The binder covered a largely nonpolar patch on 3-hydroxyacyl-ACP dehydratase from Bacteroidota, an enzyme of fatty acid synthesis. This surface comprised the start of a helix, nearby loops and a stretch of strand with exposed backbone groups.

Target sequence: MTLINDLFEIMENSGNESSLTATIKLHPGHIIYKGHFPGHPVTPGVIQVQIVQELLENQLKRKLNLIEMPDCKFLKVLNPAEVKQLTVSIEYAGKDDLLNVKAIGKNDSGIFFKLSAVYHK

Starting binder, a 93-residue minibinder: MSLEEILRREAEEIAEFVTREDVIRVIEKLKERDPDFRILARQLERVFRDLVEGKVGPDEFLKDISQLFPPDQIREIFEELLKVARRKREESQ

Computed backbone of the complex, before any changes:
């Protein structure tokens, strides 16, 4: 399932060999929100994890396989009707076949998620 | 009956018959099927633990699990735990 240009679109991004910052726009009319929940849409945590992976794959131009997530916190409900744009900041470092990642999704009102992940390249 | 009311009643049934040990076993089984359950296994365990130990009621529990998974995955999780709950209910009669 691909979320870029479906659930969300990238408004701005920048990065280098160890970091990526993206401002994304969520689409509150996306079908995942119809059943989750009418009148108060909620972005599931697994979708927030997928957003991070897809942004990283877009930056690195390769597929990644998530193998471990040592830490993951969902601190505020990510409601696309209230949160029009989200800033996702990703720091990553590779060694051999592994990529170690830390990501934060936030806006001016606070932090929506924080996670640490390990991907296989 | 609405989907939310169905899930609330099922959460009540799970809370009545499913133990913390049952939750752990079911989550281990779910992790083998789908990477999403493996990735958020710790959070999934906490949400069900709080329900079965009576720390939260069904409405707060449904809010918590809905922040983690979409409806089709919630249905998968509930199906496995309801099997346990209904077997234990039958054994108690």
């Amino acid at each position: 399932m691909t979320l870029i240009n479906d659930l969300f679109e990238i408004m701005e991004n920048s990065g280098n060999e160890s970091s990526l910052t993206a401002t994304i726009k969520l689409h509150p009319g996306h079908i995942i929100y119809k059943g989750h929940f009418p009148g108060h849409p909620v972005t599931p945590g697994v979708i927030q994890v997928q957003i991070v992976q897809e942004l990283l794959e877009n930056q690195l131009k390769r597929k990644l396989n998530l193998i471990e997530m040592p830490d993951c916190k969902f601190l505020k409900v990510l409601n696309p009707a209230e949160v029009k744009q989200l800033t996702v900041s990703i720091e990553y470092a590779g060694k051999d076949d592994l990529l170690n990642v830390k990501a934060i999704g936030k806006n001016d009102s606070g932090i929506f998620f924080k996670l640490s992940a390990v991907y296989h390249k | 009956m609405s989907l939310e009311e169905i899930l609330r009643r099922e959460a009540e049934e799970i809370a009545e018959f499913v133990t913390r040990e049952d939750v752990i076993r079911v989550i281990e089984k779910l992790k083998e099927r789908d990477p999403d359950f493996r990735i958020l296994a710790r959070q999934l365990e906490r949400v069900f633990r709080d329900l079965v130990e009576g720390k939260v009621g069904p409405d707060e529990f449904l809010k918590d699990i809905s922040q983690l998974f979409p409806p089709d995955q919630i249905r998968e999780i509930f199906e496995e735990l309801l099997k346990v709950a209904r077997r234990k209910r039958e054994e108690s009669q």

The binder's third helix lay across the target's Val46, Leu66, Met69 and Phe74. The end of its fourth helix and the following loop hydrogen-bonded to the target's His36, Gly45 and Val46. All structures and binding effects described here came from computation, and none was measured. Each step made one change to the best design so far and was compared with that design.

The first step, L40I, greatly reduced predicted binding. The binder's Leu40 had rested against the target's Val46 and Phe74, and with isoleucine the complex could not be modelled reliably. Isoleucine is just as nonpolar but branches nearer the backbone, so shape probably mattered here.

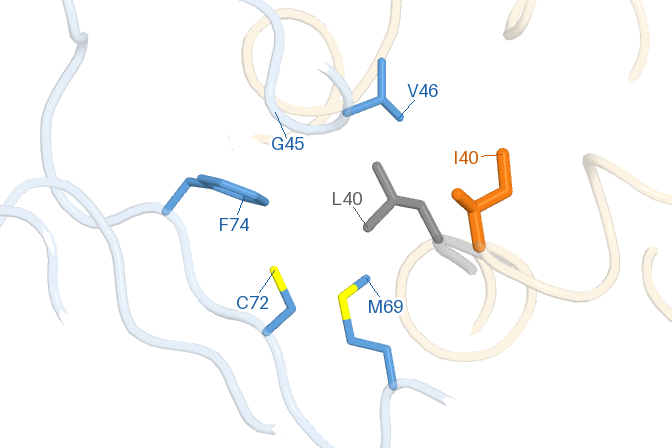
L40I near the target's Val46 and Phe74, with the old side chain gray, the new one orange and target residues blue. In every panel, a dashed line is a polar contact in that particular model; the text counts only contacts that most of the models share.

With L40Q, predicted binding was also sharply reduced, and no dependable arrangement emerged. Glutamine would bring a polar amide to Val46 and Phe74 of the target, whose side chains offer it no hydrogen bonds.

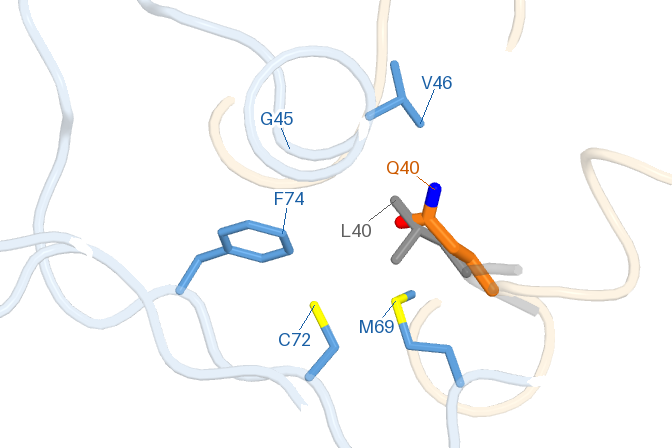
L40Q beside the target's Val46, Cys72 and Phe74.

L40R reduced predicted binding by a wide margin, again leaving the binder's placement uncertain. Arginine is long and charged, and presumably costly to bury where leucine had sat. The starting design remained the best so far.

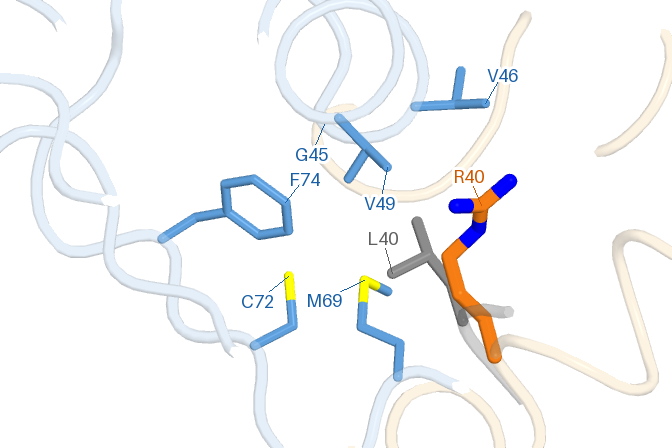
L40R among the target's Val46, Val49 and Phe74.

After E4V, predicted binding was essentially unchanged, and the change was not kept. Glutamate and valine both lay against the target's Phe37, suggesting that this spot on the binder's first helix was fairly indifferent to charge.

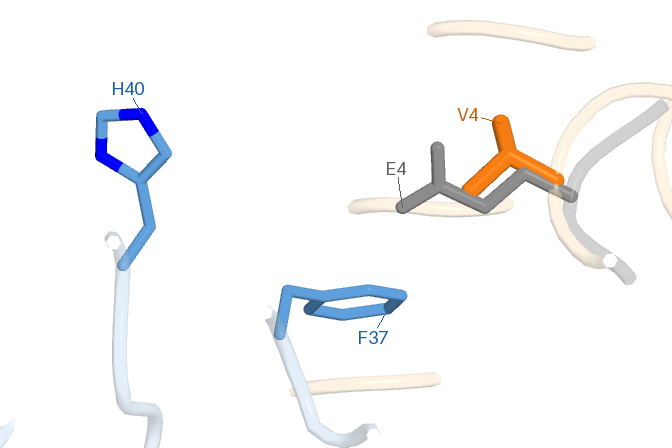
E4V with the target's Phe37 and His40.

P35L improved predicted binding and was carried forward. The binder's Pro35, in the third helix, had made no lasting contact with the target, whereas leucine just reached the target's Leu66. That small nonpolar contact may have helped, as may leucine's greater ease in a helix.

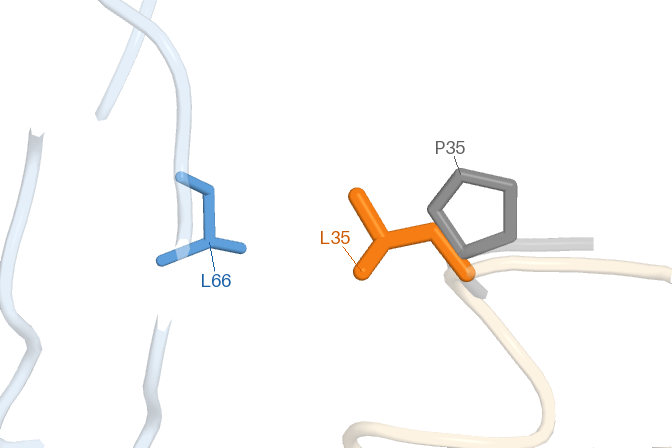
P35L next to the target's Leu66.

Predicted binding was reduced by I39Y. The binder's Ile39 had leaned on the target's Leu66; tyrosine kept that contact, hydrogen-bonded to the Leu66 backbone and also touched the target's Ile67. However, the binder's Arg38 lost its hydrogen bond to the Ile67 backbone, so the larger ring may have disturbed more than it added.

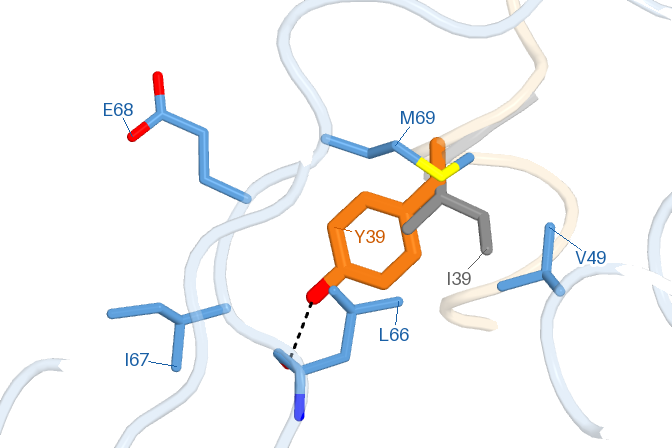
I39Y with the target's Leu66, Ile67 and Met69.

Q67N improved predicted binding, making P35L+Q67N the best design so far. In the binder's fourth helix, asparagine preserved the backbone-to-backbone hydrogen bond with the target's Gly45 but gave up glutamine's contact with the target's Val77. The contacts did not explain the gain, though asparagine often suits the end of a helix.

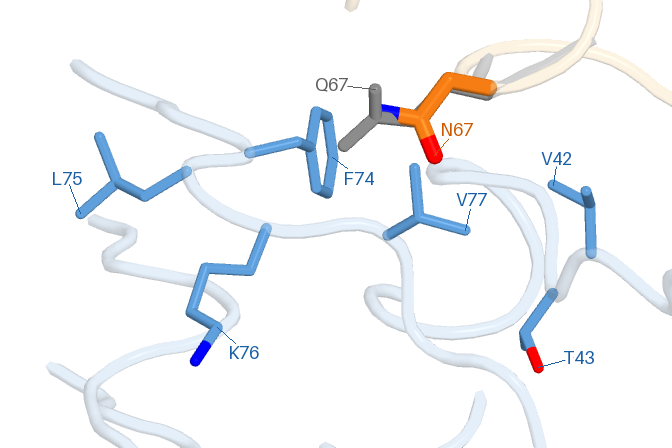
Q67N near the target's Thr43, Phe74 and Val77.

P70F left predicted binding much reduced. The binder's loop residue Pro70 had touched the target's Pro44 and Val46, and phenylalanine extended this to Ile32 and Ile47. Meanwhile the binder's Leu40 lost a contact it had by then with the target's Cys72. The rigid ring may have been too bulky to settle in without shifting the binder.

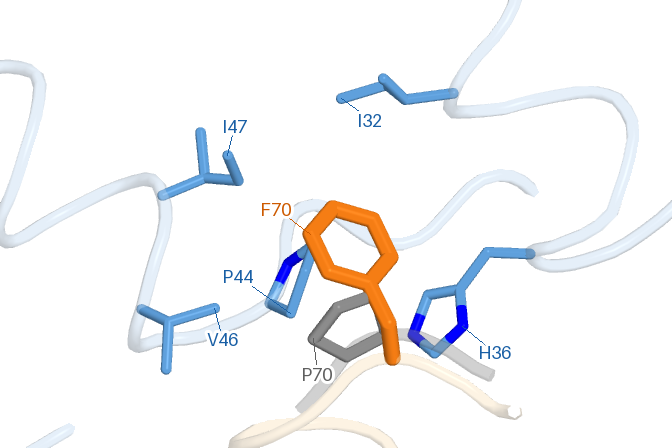
P70F among the target's Ile32, Pro44, Val46 and Ile47.

With P71K, predicted binding stayed about the same, and proline was retained. At the start of the binder's fifth helix, Pro71 had sat against the target's Gly35 and His36, while lysine only grazed these and Lys34. Close packing there seemed to matter little.

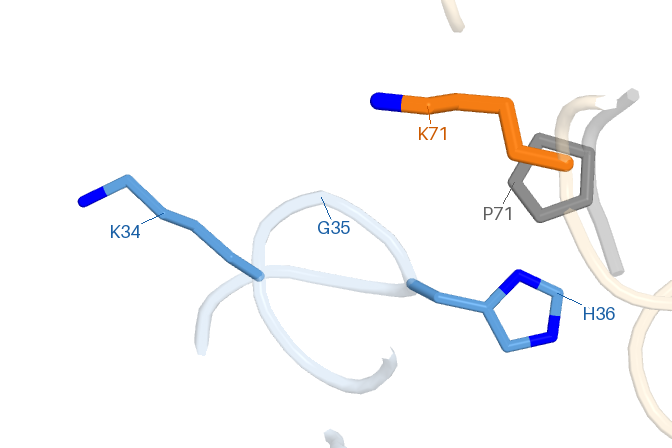
P71K beside the target's Lys34, Gly35 and His36.

N67T reduced predicted binding, so asparagine stayed. The backbone bond to the target's Gly45 survived, and the binder's Ile39 even gained a contact with the target's Val49. Since glutamine, asparagine and threonine all made that bond, their differences may have come from local backbone shape, which a branched threonine would constrain.

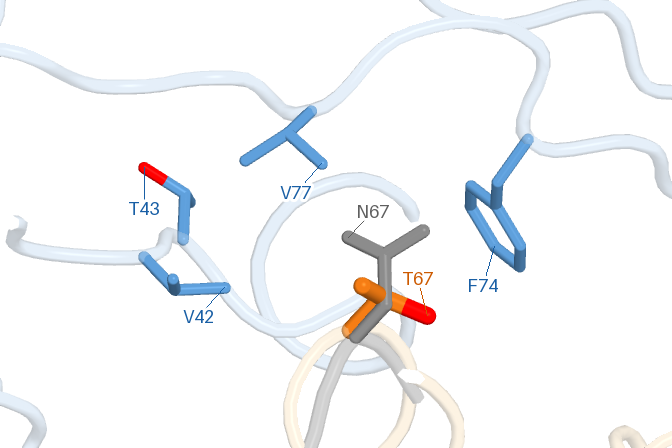
N67T near the target's Val42, Thr43 and Phe74.

For R42L, predicted binding was strongly reduced. The binder's Arg42 had reached from the third helix to hydrogen-bond with the backbone of the target's Pro70. Leucine, shorter and lacking a side-chain donor, made no persistent contact, which plausibly accounted for the loss.

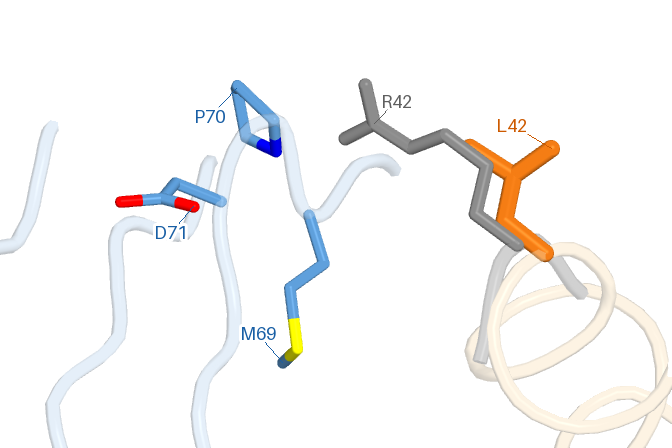
R42L with the target's Met69, Pro70 and Asp71.

L68D brought greatly reduced predicted binding and no trustworthy model of the complex. At the end of the fourth helix, the binder's Leu68 had hydrogen-bonded through its backbone to the target's Gly45 and Val46 while its side chain met Phe74. Aspartate would put a charge against that aromatic ring, probably unseating the backbone bonds too.

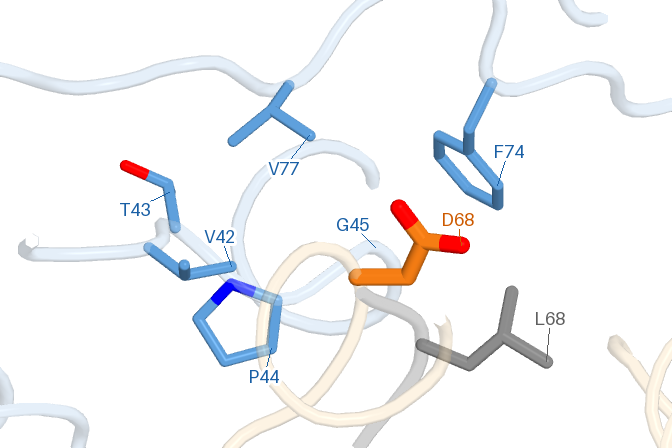
L68D, laid onto the earlier design's pose, near the target's Gly45, Phe74 and Val77.

Q43E left predicted binding effectively unchanged and was not adopted. The binder's Gln43 had hydrogen-bonded to the backbone of the target's Cys72, which glutamate only brushed, and the binder's Leu40 also lost touch with Cys72. Neither contact appeared essential.

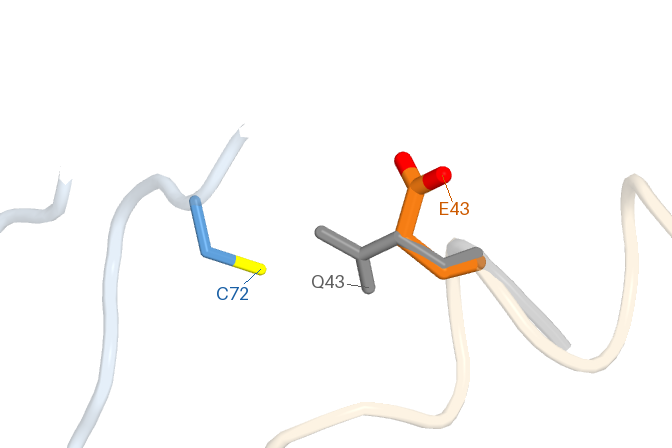
Q43E beside the target's Cys72.

Predicted binding was heavily reduced with F69I. The binder's Phe69, in the loop, had lain against the target's Val46, whereas isoleucine only skimmed His36, Pro44 and Val46. The contact between the binder's Leu40 and the target's Cys72 disappeared too, but Q43E had tolerated that, so the missing ring was the likelier cause.

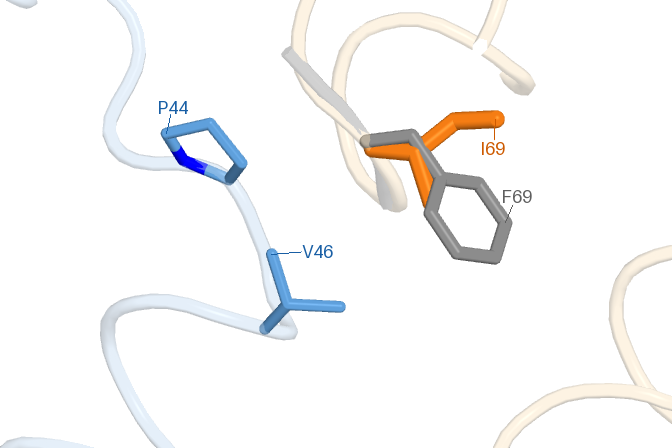
F69I with the target's Pro44 and Val46.

L68E reduced predicted binding severely and, like L68D, gave no reliable placement. Glutamate's extra length did not compensate, consistent with the target's Gly45 and Phe74 accommodating leucine far better than a carboxylate.

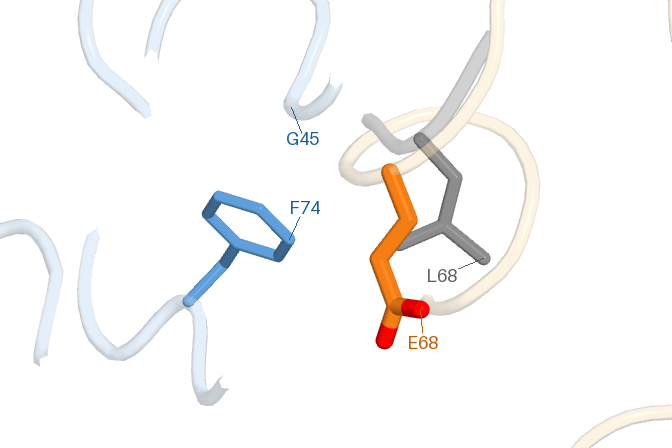
L68E near the target's Gly45 and Phe74.

D36E reduced predicted binding. In the binder's third helix, both aspartate and glutamate touched the target's Val46, so the contacts gave no clear explanation. With the charge conserved, the added length may simply have fitted less well.

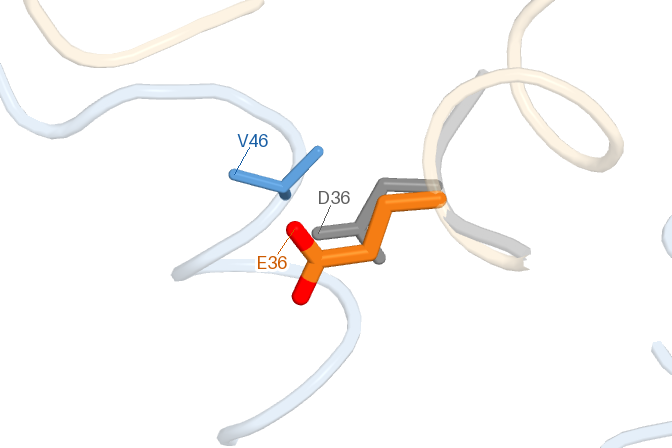
D36E next to the target's Val46.

With P70L, predicted binding was improved, and the change was kept. Leucine maintained proline's contacts with the target's Pro44 and Val46 and added Ile47. Unlike phenylalanine, it did not extend to the target's Ile32, suggesting a recess with room for a medium-sized, flexible side chain.

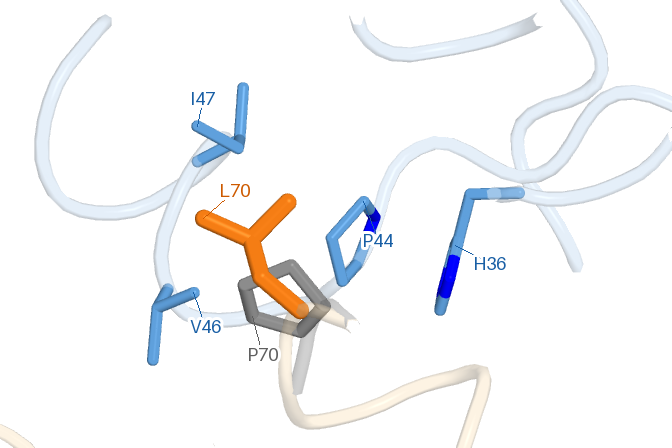
P70L among the target's His36, Pro44, Val46 and Ile47.

The best design overall was P35L+Q67N+P70L, with a confidently modelled interface and predicted binding greatly improved over the start.

Final sequence: MSLEEILRREAEEIAEFVTREDVIRVIEKLKERDLDFRILARQLERVFRDLVEGKVGPDEFLKDISNLFLPDQIREIFEELLKVARRKREESQ

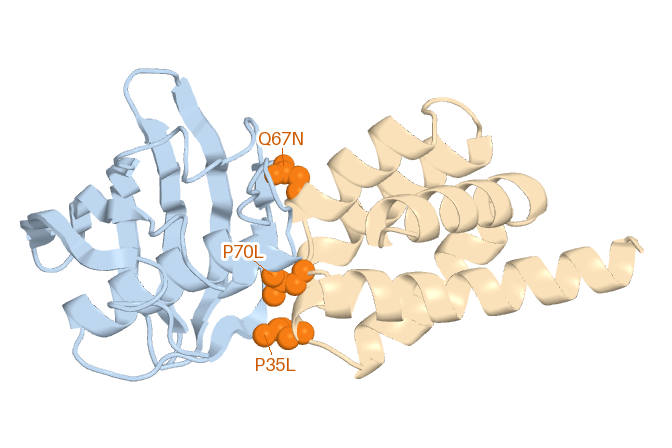
The final complex, with the target pale blue, the binder pale orange and side chains that differ from the start as orange spheres.

The predictions favored a closely fitted nonpolar core around the target's Val46 and Phe74, supplied by the binder's Leu40, Leu68 and Phe69. Leucine was preferred at binder position 70, facing the target's Pro44, Val46 and Ile47, and at position 35, facing Leu66. Backbone hydrogen bonds from binder positions 67 and 68 held the target's Gly45 and Val46, with asparagine the best residue tried at 67. The binder's Asp36, Ile39 and Arg42 were worth keeping, although the Arg42 hydrogen bond was not evident in the final model. Positions 4, 43 and 71 tolerated the single alternative tried at each.

The predictions argued against polar or charged side chains at binder position 40, acidic ones at 68, and leucine at 42. They also disfavored branching next to the backbone at 40, 67 and 69, a longer acid at 36, and aromatic rings at 39 and 70, where extra contacts came with weaker predicted binding.